# Mutational analysis of a nanobody designed against a CobE/GbiG domain

The target was a CobE/GbiG C-terminal domain-containing protein from Acetobacter estunensis.

Target sequence: MVRGEGDGRMIVAGIGCRPGISADNVVELVAQMQQQAGVSANVLAIPAFRQEEPGLAEAAERLSLPVRVLDLEILRSRQGECVSVSDAARKAHGLASVAEACALAGAGKGSILLAPREKGRDVTCALAKRLVRTGDES

Starting nanobody (VHH, 118 residues): QVQLVETGGGLVQAGGSLRLSCATSGFTSNIYSTGWYRQAPGKERELVASIIRETEILYADSVKGRFTISRDNAKNTISLEMNSLKPDDTAVYYCNIILRGGDGKQNWGQGTQVTVSS

Here is the predicted structure of the unmutated complex.
Amino acid sequence: MVRGEGDGRMIVAGIGCRPGISADNVVELVAQMQQQAGVSANVLAIPAFRQEEPGLAEAAERLSLPVRVLDLEILRSRQGECVSVSDAARKAHGLASVAEACALAGAGKGSILLAPREKGRDVTCALAKRLVRTGDES
Amino acid sequence: QVQLVETGGGLVQAGGSLRLSCATSGFTSNIYSTGWYRQAPGKERELVASIIRETEILYADSVKGRFTISRDNAKNTISLEMNSLKPDDTAVYYCNIILRGGDGKQNWGQGTQVTVSS
Repeated sequence: MVRGEGDGRMIVAGIGCRPGISADNVVELVAQMQQQAGVSANVLAIPAFRQEEPGLAEAAERLSLPVRVLDLEILRSRQGECVSVSDAARKAHGLASVAEACALAGAGKGSILLAPREKGRDVTCALAKRLVRTGDES
Repeated sequence: QVQLVETGGGLVQAGGSLRLSCATSGFTSNIYSTGWYRQAPGKERELVASIIRETEILYADSVKGRFTISRDNAKNTISLEMNSLKPDDTAVYYCNIILRGGDGKQNWGQGTQVTVSS
């Protein structure tokens, strides 16, 4: 059985942000990232420690993206694949980049960064792509 | 220090071809990704083509089938072969690399102008 067609085109926008983030800032940065990379995201991935932020929920609705919430332990498991380093994320959470970890974790094992972390106003974003796999467990 | 030098731009009629080249130097780390971006006047810079982790190649939808990105490790060059050029392809084209161990820094060239006349 051949699997992975839907999953093989998954693009995940991973988000890091300050508490109190406005949805406008998130939407603006994600749109910019998509334009610059020439792709559309399918999922907005956010860290569990920001899952209660109204600005993220509103941004996801405005972008028409489902939200994937990633636990800190899962994010830490992907930090060796990050290419950016944030002193704030390292100090607060032990992560090289919250945005890159969210994108990679949200896209699944074997994913790659399409666009490394970029900064907007109080928000960071990275894009990752899920690679096609035989035997997808979704 | 990382240096990227683009060459091969110029004026060409619609339907024509150009090959851009980017000479890379000044690093010993492995490349995570490399790409060509373009920026037309009054527009934001956009990705044209990239190679990620040596094997994953992406193209913007607007150039798919017409442009080919390649990398020659022996010559430390990144090329963009552009065929069936359209006036909408007119832009400054920039070479970009991201290195492993470079803390996510994007390294950019100075750019080369491509102008496609009708």

The starting site comprised target strand residues I112 and L113, loop residues V83, P116 and L131, and nearby K129. Numbering is sequential along each chain rather than by an antibody scheme, and all mutations were in the binder. Structures and outcomes alike were computed, not measured.

## 1. Y32->M + I52->N

Binder Y32 in CDR1 lay against target V83 and L113 and hydrogen-bonded to the L113 backbone, while binder I52 in CDR2 met target I112. The model indicated that the pair greatly weakened the interface. No reliable pose emerged, perhaps because an aromatic anchor and a hydrophobic contact were removed together.

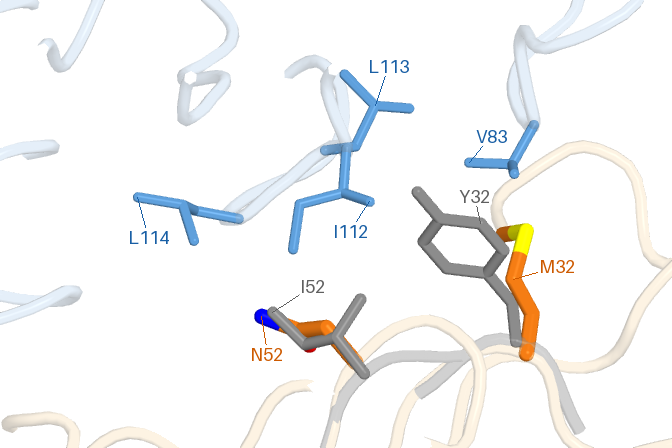
Y32->M + I52->N overlaid on the earlier pose near target V83, I112 and L113, with old side chains gray, new ones orange and target residues blue. The close-ups each come from a single predicted structure, whose polar contacts are dashed; the discussion ignores those that don't recur across predictions.

## 2. R100->K + Q106->R

In CDR3, binder R100 had no stable contact and Q106 grazed target P116 and E118. Introducing both mutations gave no real shift in predicted binding, and neither was kept. K100 brushed target V83 and R106 hydrogen-bonded to the target L114 backbone, gains possibly offset by loss of the backbone bond between binder D103 and target V83.

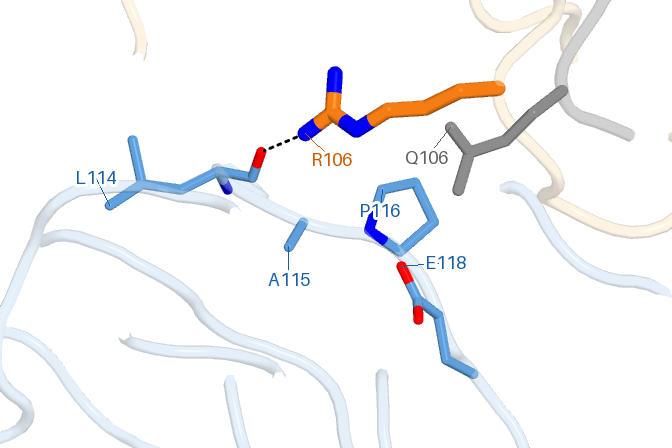
Q106->R beside target L114, P116 and E118.

## 3. E56->V + I98->L

Binder E56 in CDR2 rested on target I112 and L131, and I98 in CDR3 on target P116. The pair strengthened predicted binding and became the running best. V56 retained target L131, while L98 reached both target V83 and P116. Better hydrophobic matching may have outweighed the loss of binder R53's packing and D103's backbone bond to target V83, although neither mutation was tested alone.

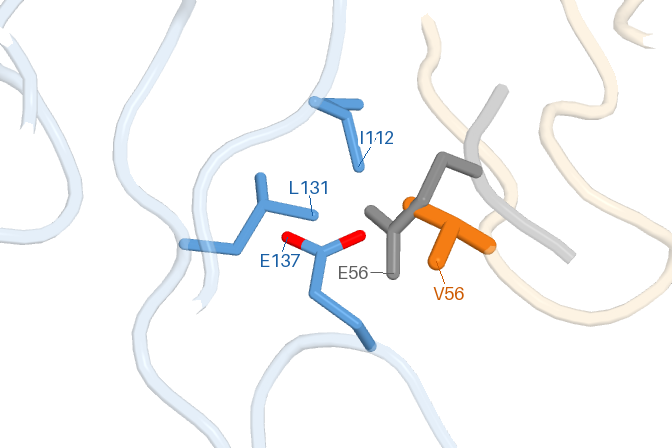
E56->V beside target I112 and L131.

## 4. I52->E + D103->S

Binder I52 contacted target I112, while D103 now formed a salt bridge with target R117 and a hydrogen bond to the target V85 backbone. With both changed, the predicted outcome was a large decline. The binder could not be placed reliably, plausibly because a charge faced a hydrophobic strand, the salt bridge was removed, or both.

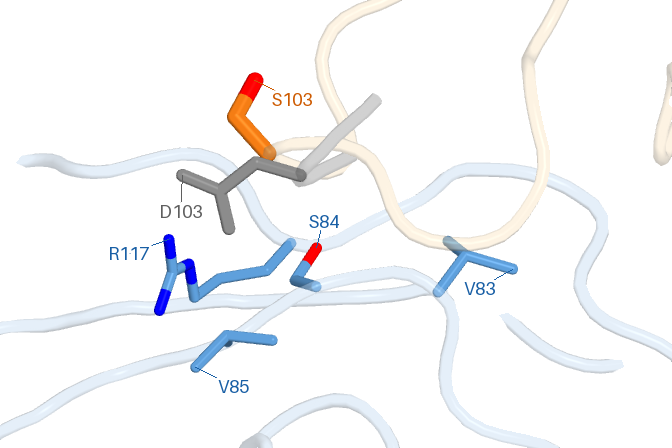
D103->S overlaid on the earlier pose near target V85 and R117.

## 5. Y32->R + D103->G

Binder Y32 engaged target V83 and L113, and D103 engaged target V85 and R117. This candidate was expected to bind far more weakly than the running best. Its pose was uncertain. Arginine may have suited the nonpolar patch poorly, and glycine may have loosened CDR3.

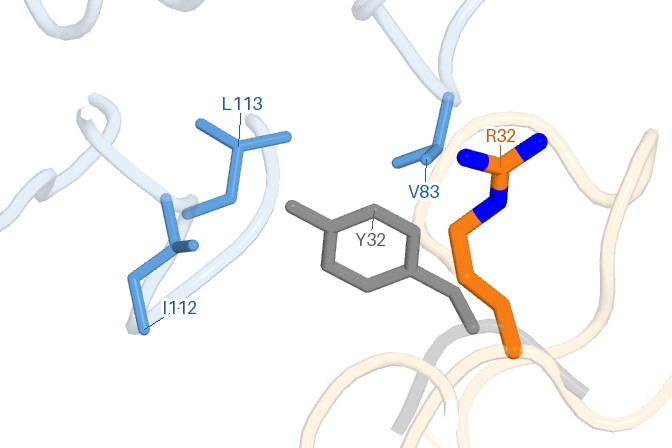
Y32->R overlaid on the earlier pose near target V83, I112 and L113.

## 6. R100->W + D103->F

Binder R100 only skimmed target V83, whereas D103 made polar contacts with target V85 and R117. The model rated the interface about as strong as before, so the running best stood. W100 packed against target E81 and V83, F103 against target S86, and binder L58 against target K129. The added packing may have compensated for the lost polar bonds.

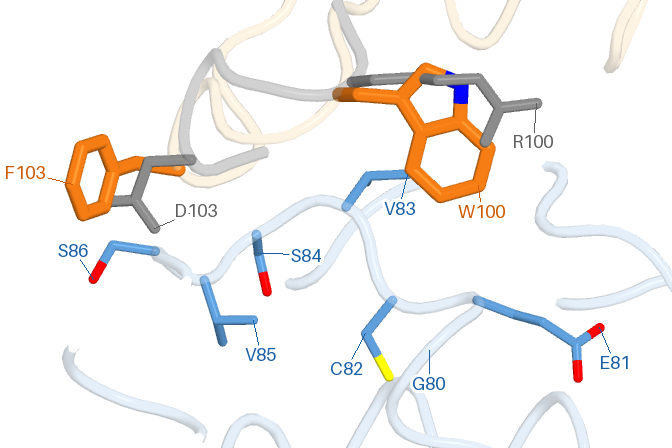
R100->W + D103->F beside target E81, V83 and S86.

## 7. R53->L + Q106->S

Binder R53 in CDR2 lightly touched target E81 and G110 through I112, and Q106 lay on target P116. Introducing the pair brought a decline in predicted binding. No dependable pose was obtained, leaving the cause unclear, although serine may have been too short to reach the proline.

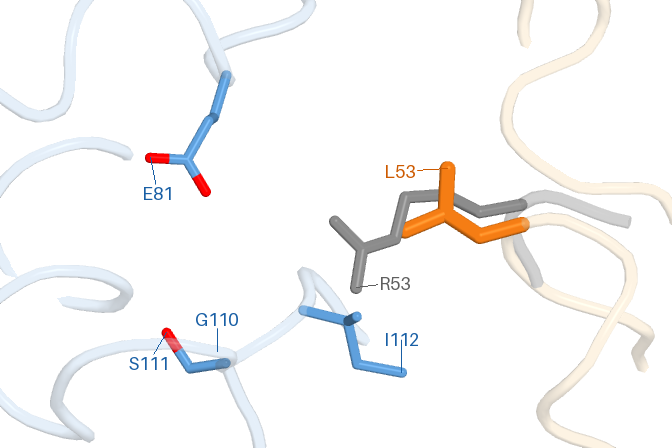
R53->L near target E81, G110, S111 and I112.

## 8. Y32->L + L98->A

Binder Y32 and L98 shared target V83 and also contacted target L113 and P116, respectively. The mutations sharply weakened predicted binding. The model found no convincing placement, suggesting that the smaller side chains left this hydrophobic surface poorly covered.

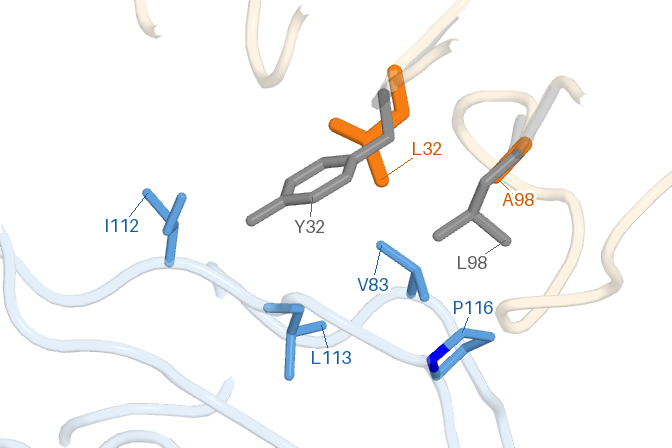
Y32->L + L98->A overlaid on the earlier pose near target V83, L113 and P116.

## 9. D103->L

A single change was made at binder D103, which bonded to target V85 and R117. The computed outcome was a large decline in binding, with no reliable pose. Leucine could make neither polar bond and presumably lacked the compensating aromatic packing of candidate 6.

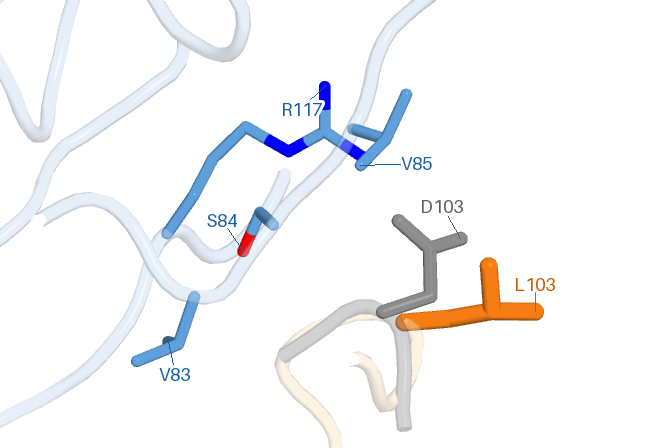
D103->L near target V85 and R117.

## 10. I52->F + I57->R

In CDR2, binder I52 sat against target I112, and I57 had no persistent contact. The candidate was predicted to bind more weakly than the running best. F52 reached target I112 and L114, and R57 grazed target G135, so the contacts did not explain the decline.

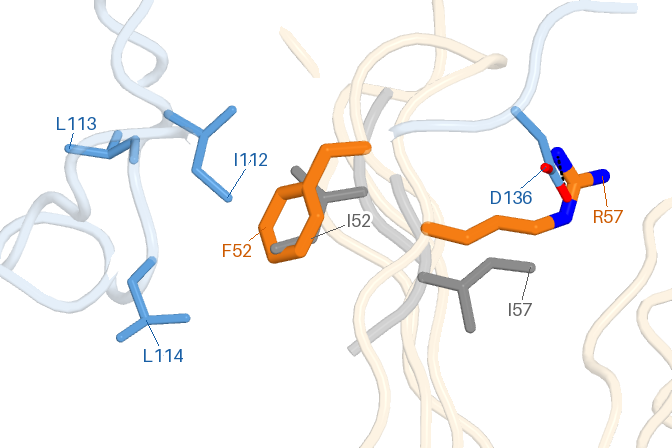
I52->F + I57->R beside target I112, L114 and D136.

## 11. L98->Y

Binder L98 lay against target V83 and P116. According to the model, tyrosine greatly strengthened the interface, and it was carried forward. Y98 kept both contacts, added target S84 and hydrogen-bonded to the target R117 backbone. Its ring probably filled the space between the loops while offering a hydroxyl for bonding.

The pose also shifted. Binder Y32 gained packing on target P116 as binder Q106 lost it, and binder framework residues R45 and L47 hydrogen-bonded through their backbones to target helix residues Q35 and Q36, respectively.

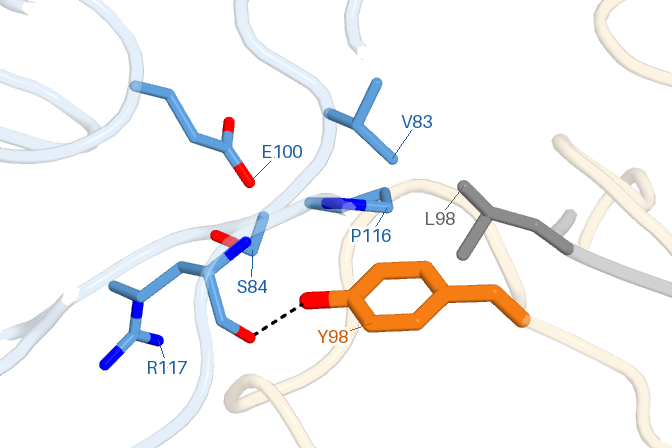
L98->Y beside target V83, S84, P116 and R117.

## 12. G104->A

Binder G104 in CDR3 made glancing contact with target S84, R117 and E118. Introducing alanine produced a steep drop in predicted binding. A104 still brushed the first two, and binder D103 traded a backbone bond to target R117 for a salt bridge. Hydrogen bonds from binder L47 and Q106 to target Q36 and E118 disappeared, suggesting that the loop needed glycine's small size or flexibility.

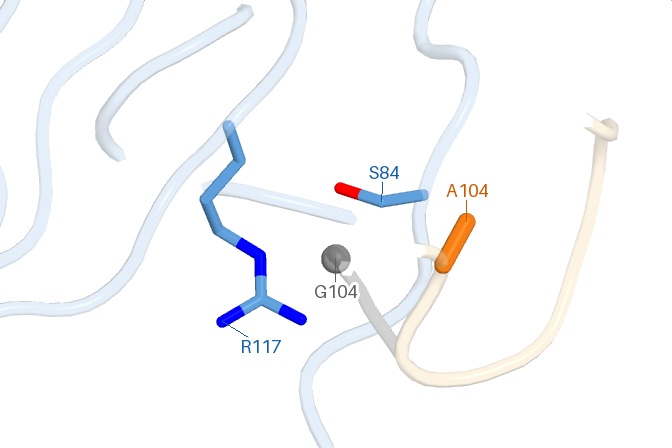
G104->A beside target S84 and R117.

## 13. I52->L + G102->Y

Binder I52 now covered target I112 and L114, and G102 in CDR3 shared a backbone hydrogen bond with target V85. The pair severely weakened predicted binding. No trustworthy pose remained. Altered branching against the strand or added bulk in the loop could have been responsible.

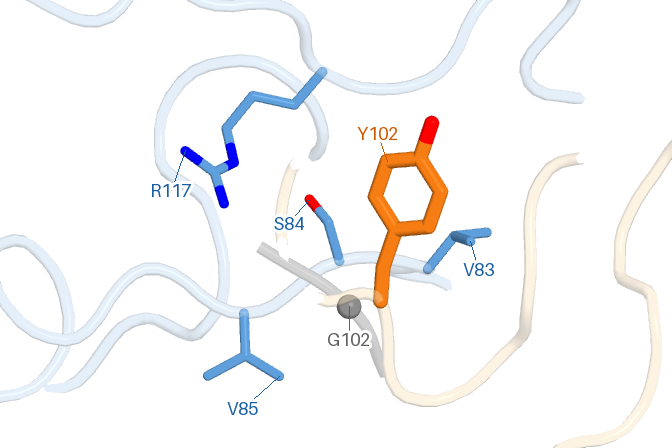
G102->Y overlaid on the earlier pose near target V85 and R117.

## 14. G101->V + G104->E

Binder G101 paired with the backbone of target V83, and G104 skimmed target S84, R117 and E118. With both replaced, the predicted outcome was a large decline. The pose was unresolved, consistent with a closely fitted loop having little room for side chains at one or both positions.

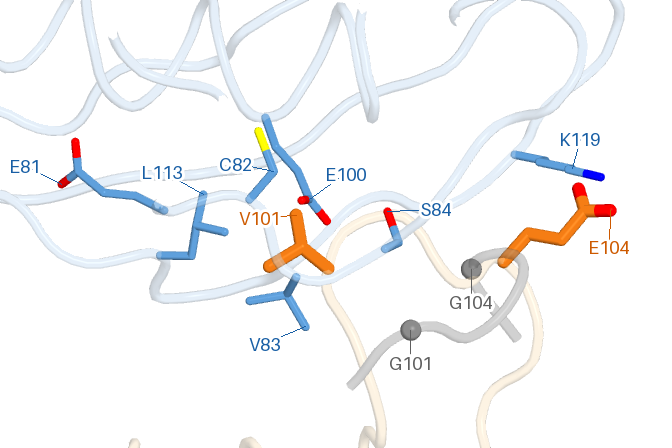
G101->V + G104->E overlaid on the earlier pose near target V83, S84 and E100.

## 15. T55->D + G102->Y

Binder T55 in CDR2 had no stable contact, and G102 bonded to the target V85 backbone. The candidate was expected to bind more strongly than the running best and replaced it. Y102 lay on target V85 and hydrogen-bonded to target helix residues D87 and R90, while D55 remained unengaged. Binder G101 gained a backbone bond to target V85, and binder D103 lost one to target R117.

These contacts pointed to Y102 as the source of the gain, and hence to I52->L as the liability in candidate 13, but neither was isolated.

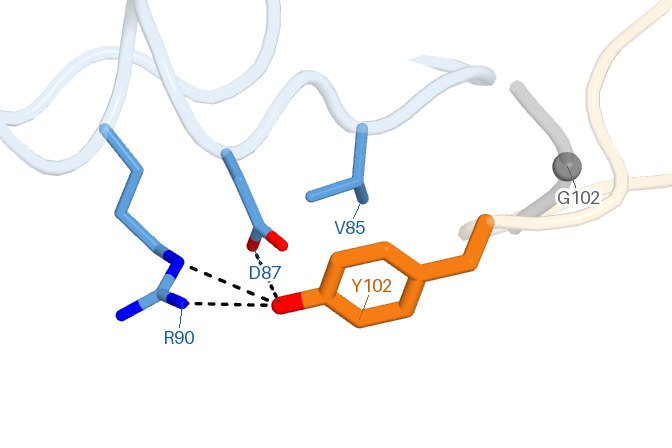
G102->Y beside target V85, D87 and R90.

## 16. Y98->I + Y102->G

Binder Y98 engaged target V83, S84, P116 and R117, and Y102 engaged target V85, D87 and R90. The model indicated that restoring the starting residues greatly weakened the interface. In a shifted pose, I98 retained only target P116, G102 grazed target V83, and binder G101 lost its backbone bonds. A regained salt bridge from binder D103 to target R117 apparently could not replace the tyrosines.

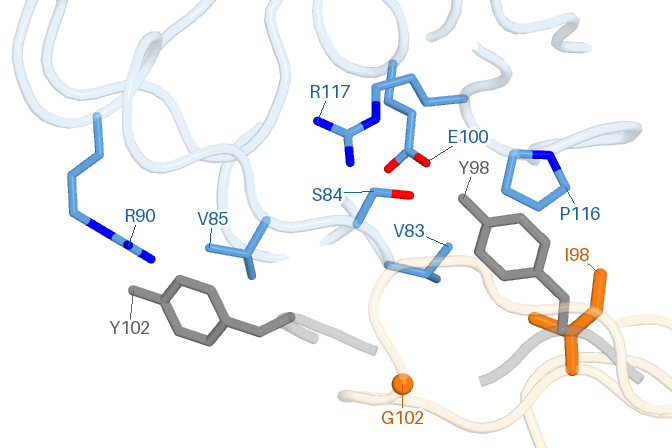
Y98->I + Y102->G beside target V83, V85, R90 and P116.

## 17. L58->F

Binder L58 in CDR2 made only marginal contact with target L114. Introducing phenylalanine gave a decline in predicted binding. F58 met target Q79 and G80 in a different pose, suggesting that the ring fitted the previous arrangement poorly.

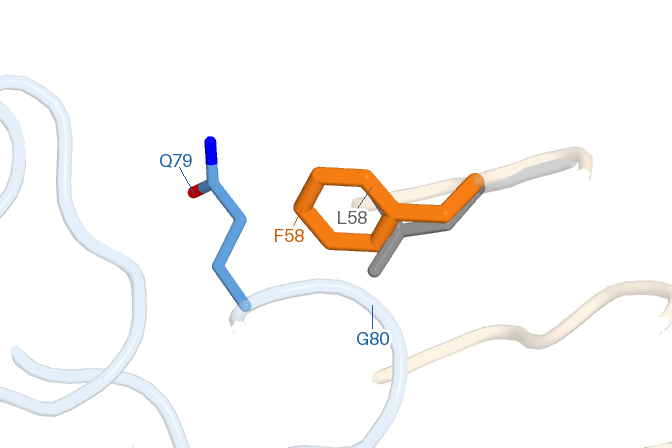
L58->F near target Q79 and G80, with the old binder overlaid on the new pose.

## 18. R100->L + Y102->E

Binder R100 brushed target V83, and Y102 contacted target V85, D87 and R90. The pair greatly weakened predicted binding. The pose shifted, with L100 against target V83, binder Y37 against target A37, and E102 unengaged. Binder Y98 and G101 lost their hold on target V83. Leucine may have competed for that valine, or target D87 may have repelled the glutamate.

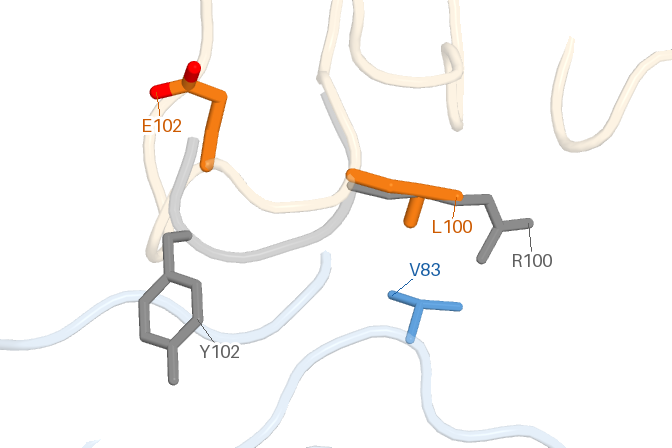
R100->L + Y102->E near target V83, with the old binder overlaid on the new pose.

## Final design and target preferences

Candidate 15 was the best overall, carrying T55->D + E56->V + I98->Y + G102->Y. Its interface was modelled with confidence, and its predicted binding was far better than that of the starting nanobody.

Final sequence: QVQLVETGGGLVQAGGSLRLSCATSGFTSNIYSTGWYRQAPGKERELVASIIREDVILYADSVKGRFTISRDNAKNTISLEMNSLKPDDTAVYYCNIYLRGYDGKQNWGQGTQVTVSS

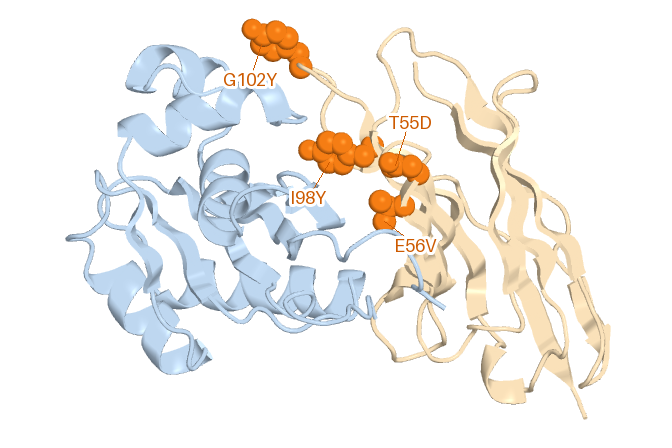
The final complex, with the target pale blue, the binder pale orange and side chains that differ from the start as orange spheres.

The predictions favored tyrosines that combined packing with hydrogen bonding. Binder Y32 covered target V83, L113 and P116, Y98 bridged the target loops bearing V83 and R117, and Y102 reached target V85, D87 and R90. Only Y98 was supported by a single mutation. Near target I112, the preference was for branched hydrophobic side chains, as in binder I52 and V56. Glycine suited binder position 101, which paired with the target backbone, and position 104, where even alanine was costly. Binder E44, L47 and Q106 completed the interface at target Q35, Q36 and E118, respectively.

The predictions disfavored phenylalanine at binder position 58, leucine at 103, and every candidate that replaced Y32, I52, G101 or Y102, although those replacements always accompanied a second mutation. Added hydrophobic bulk was no dependable gain, and the favored aromatic additions also found a hydrogen-bond partner on the target.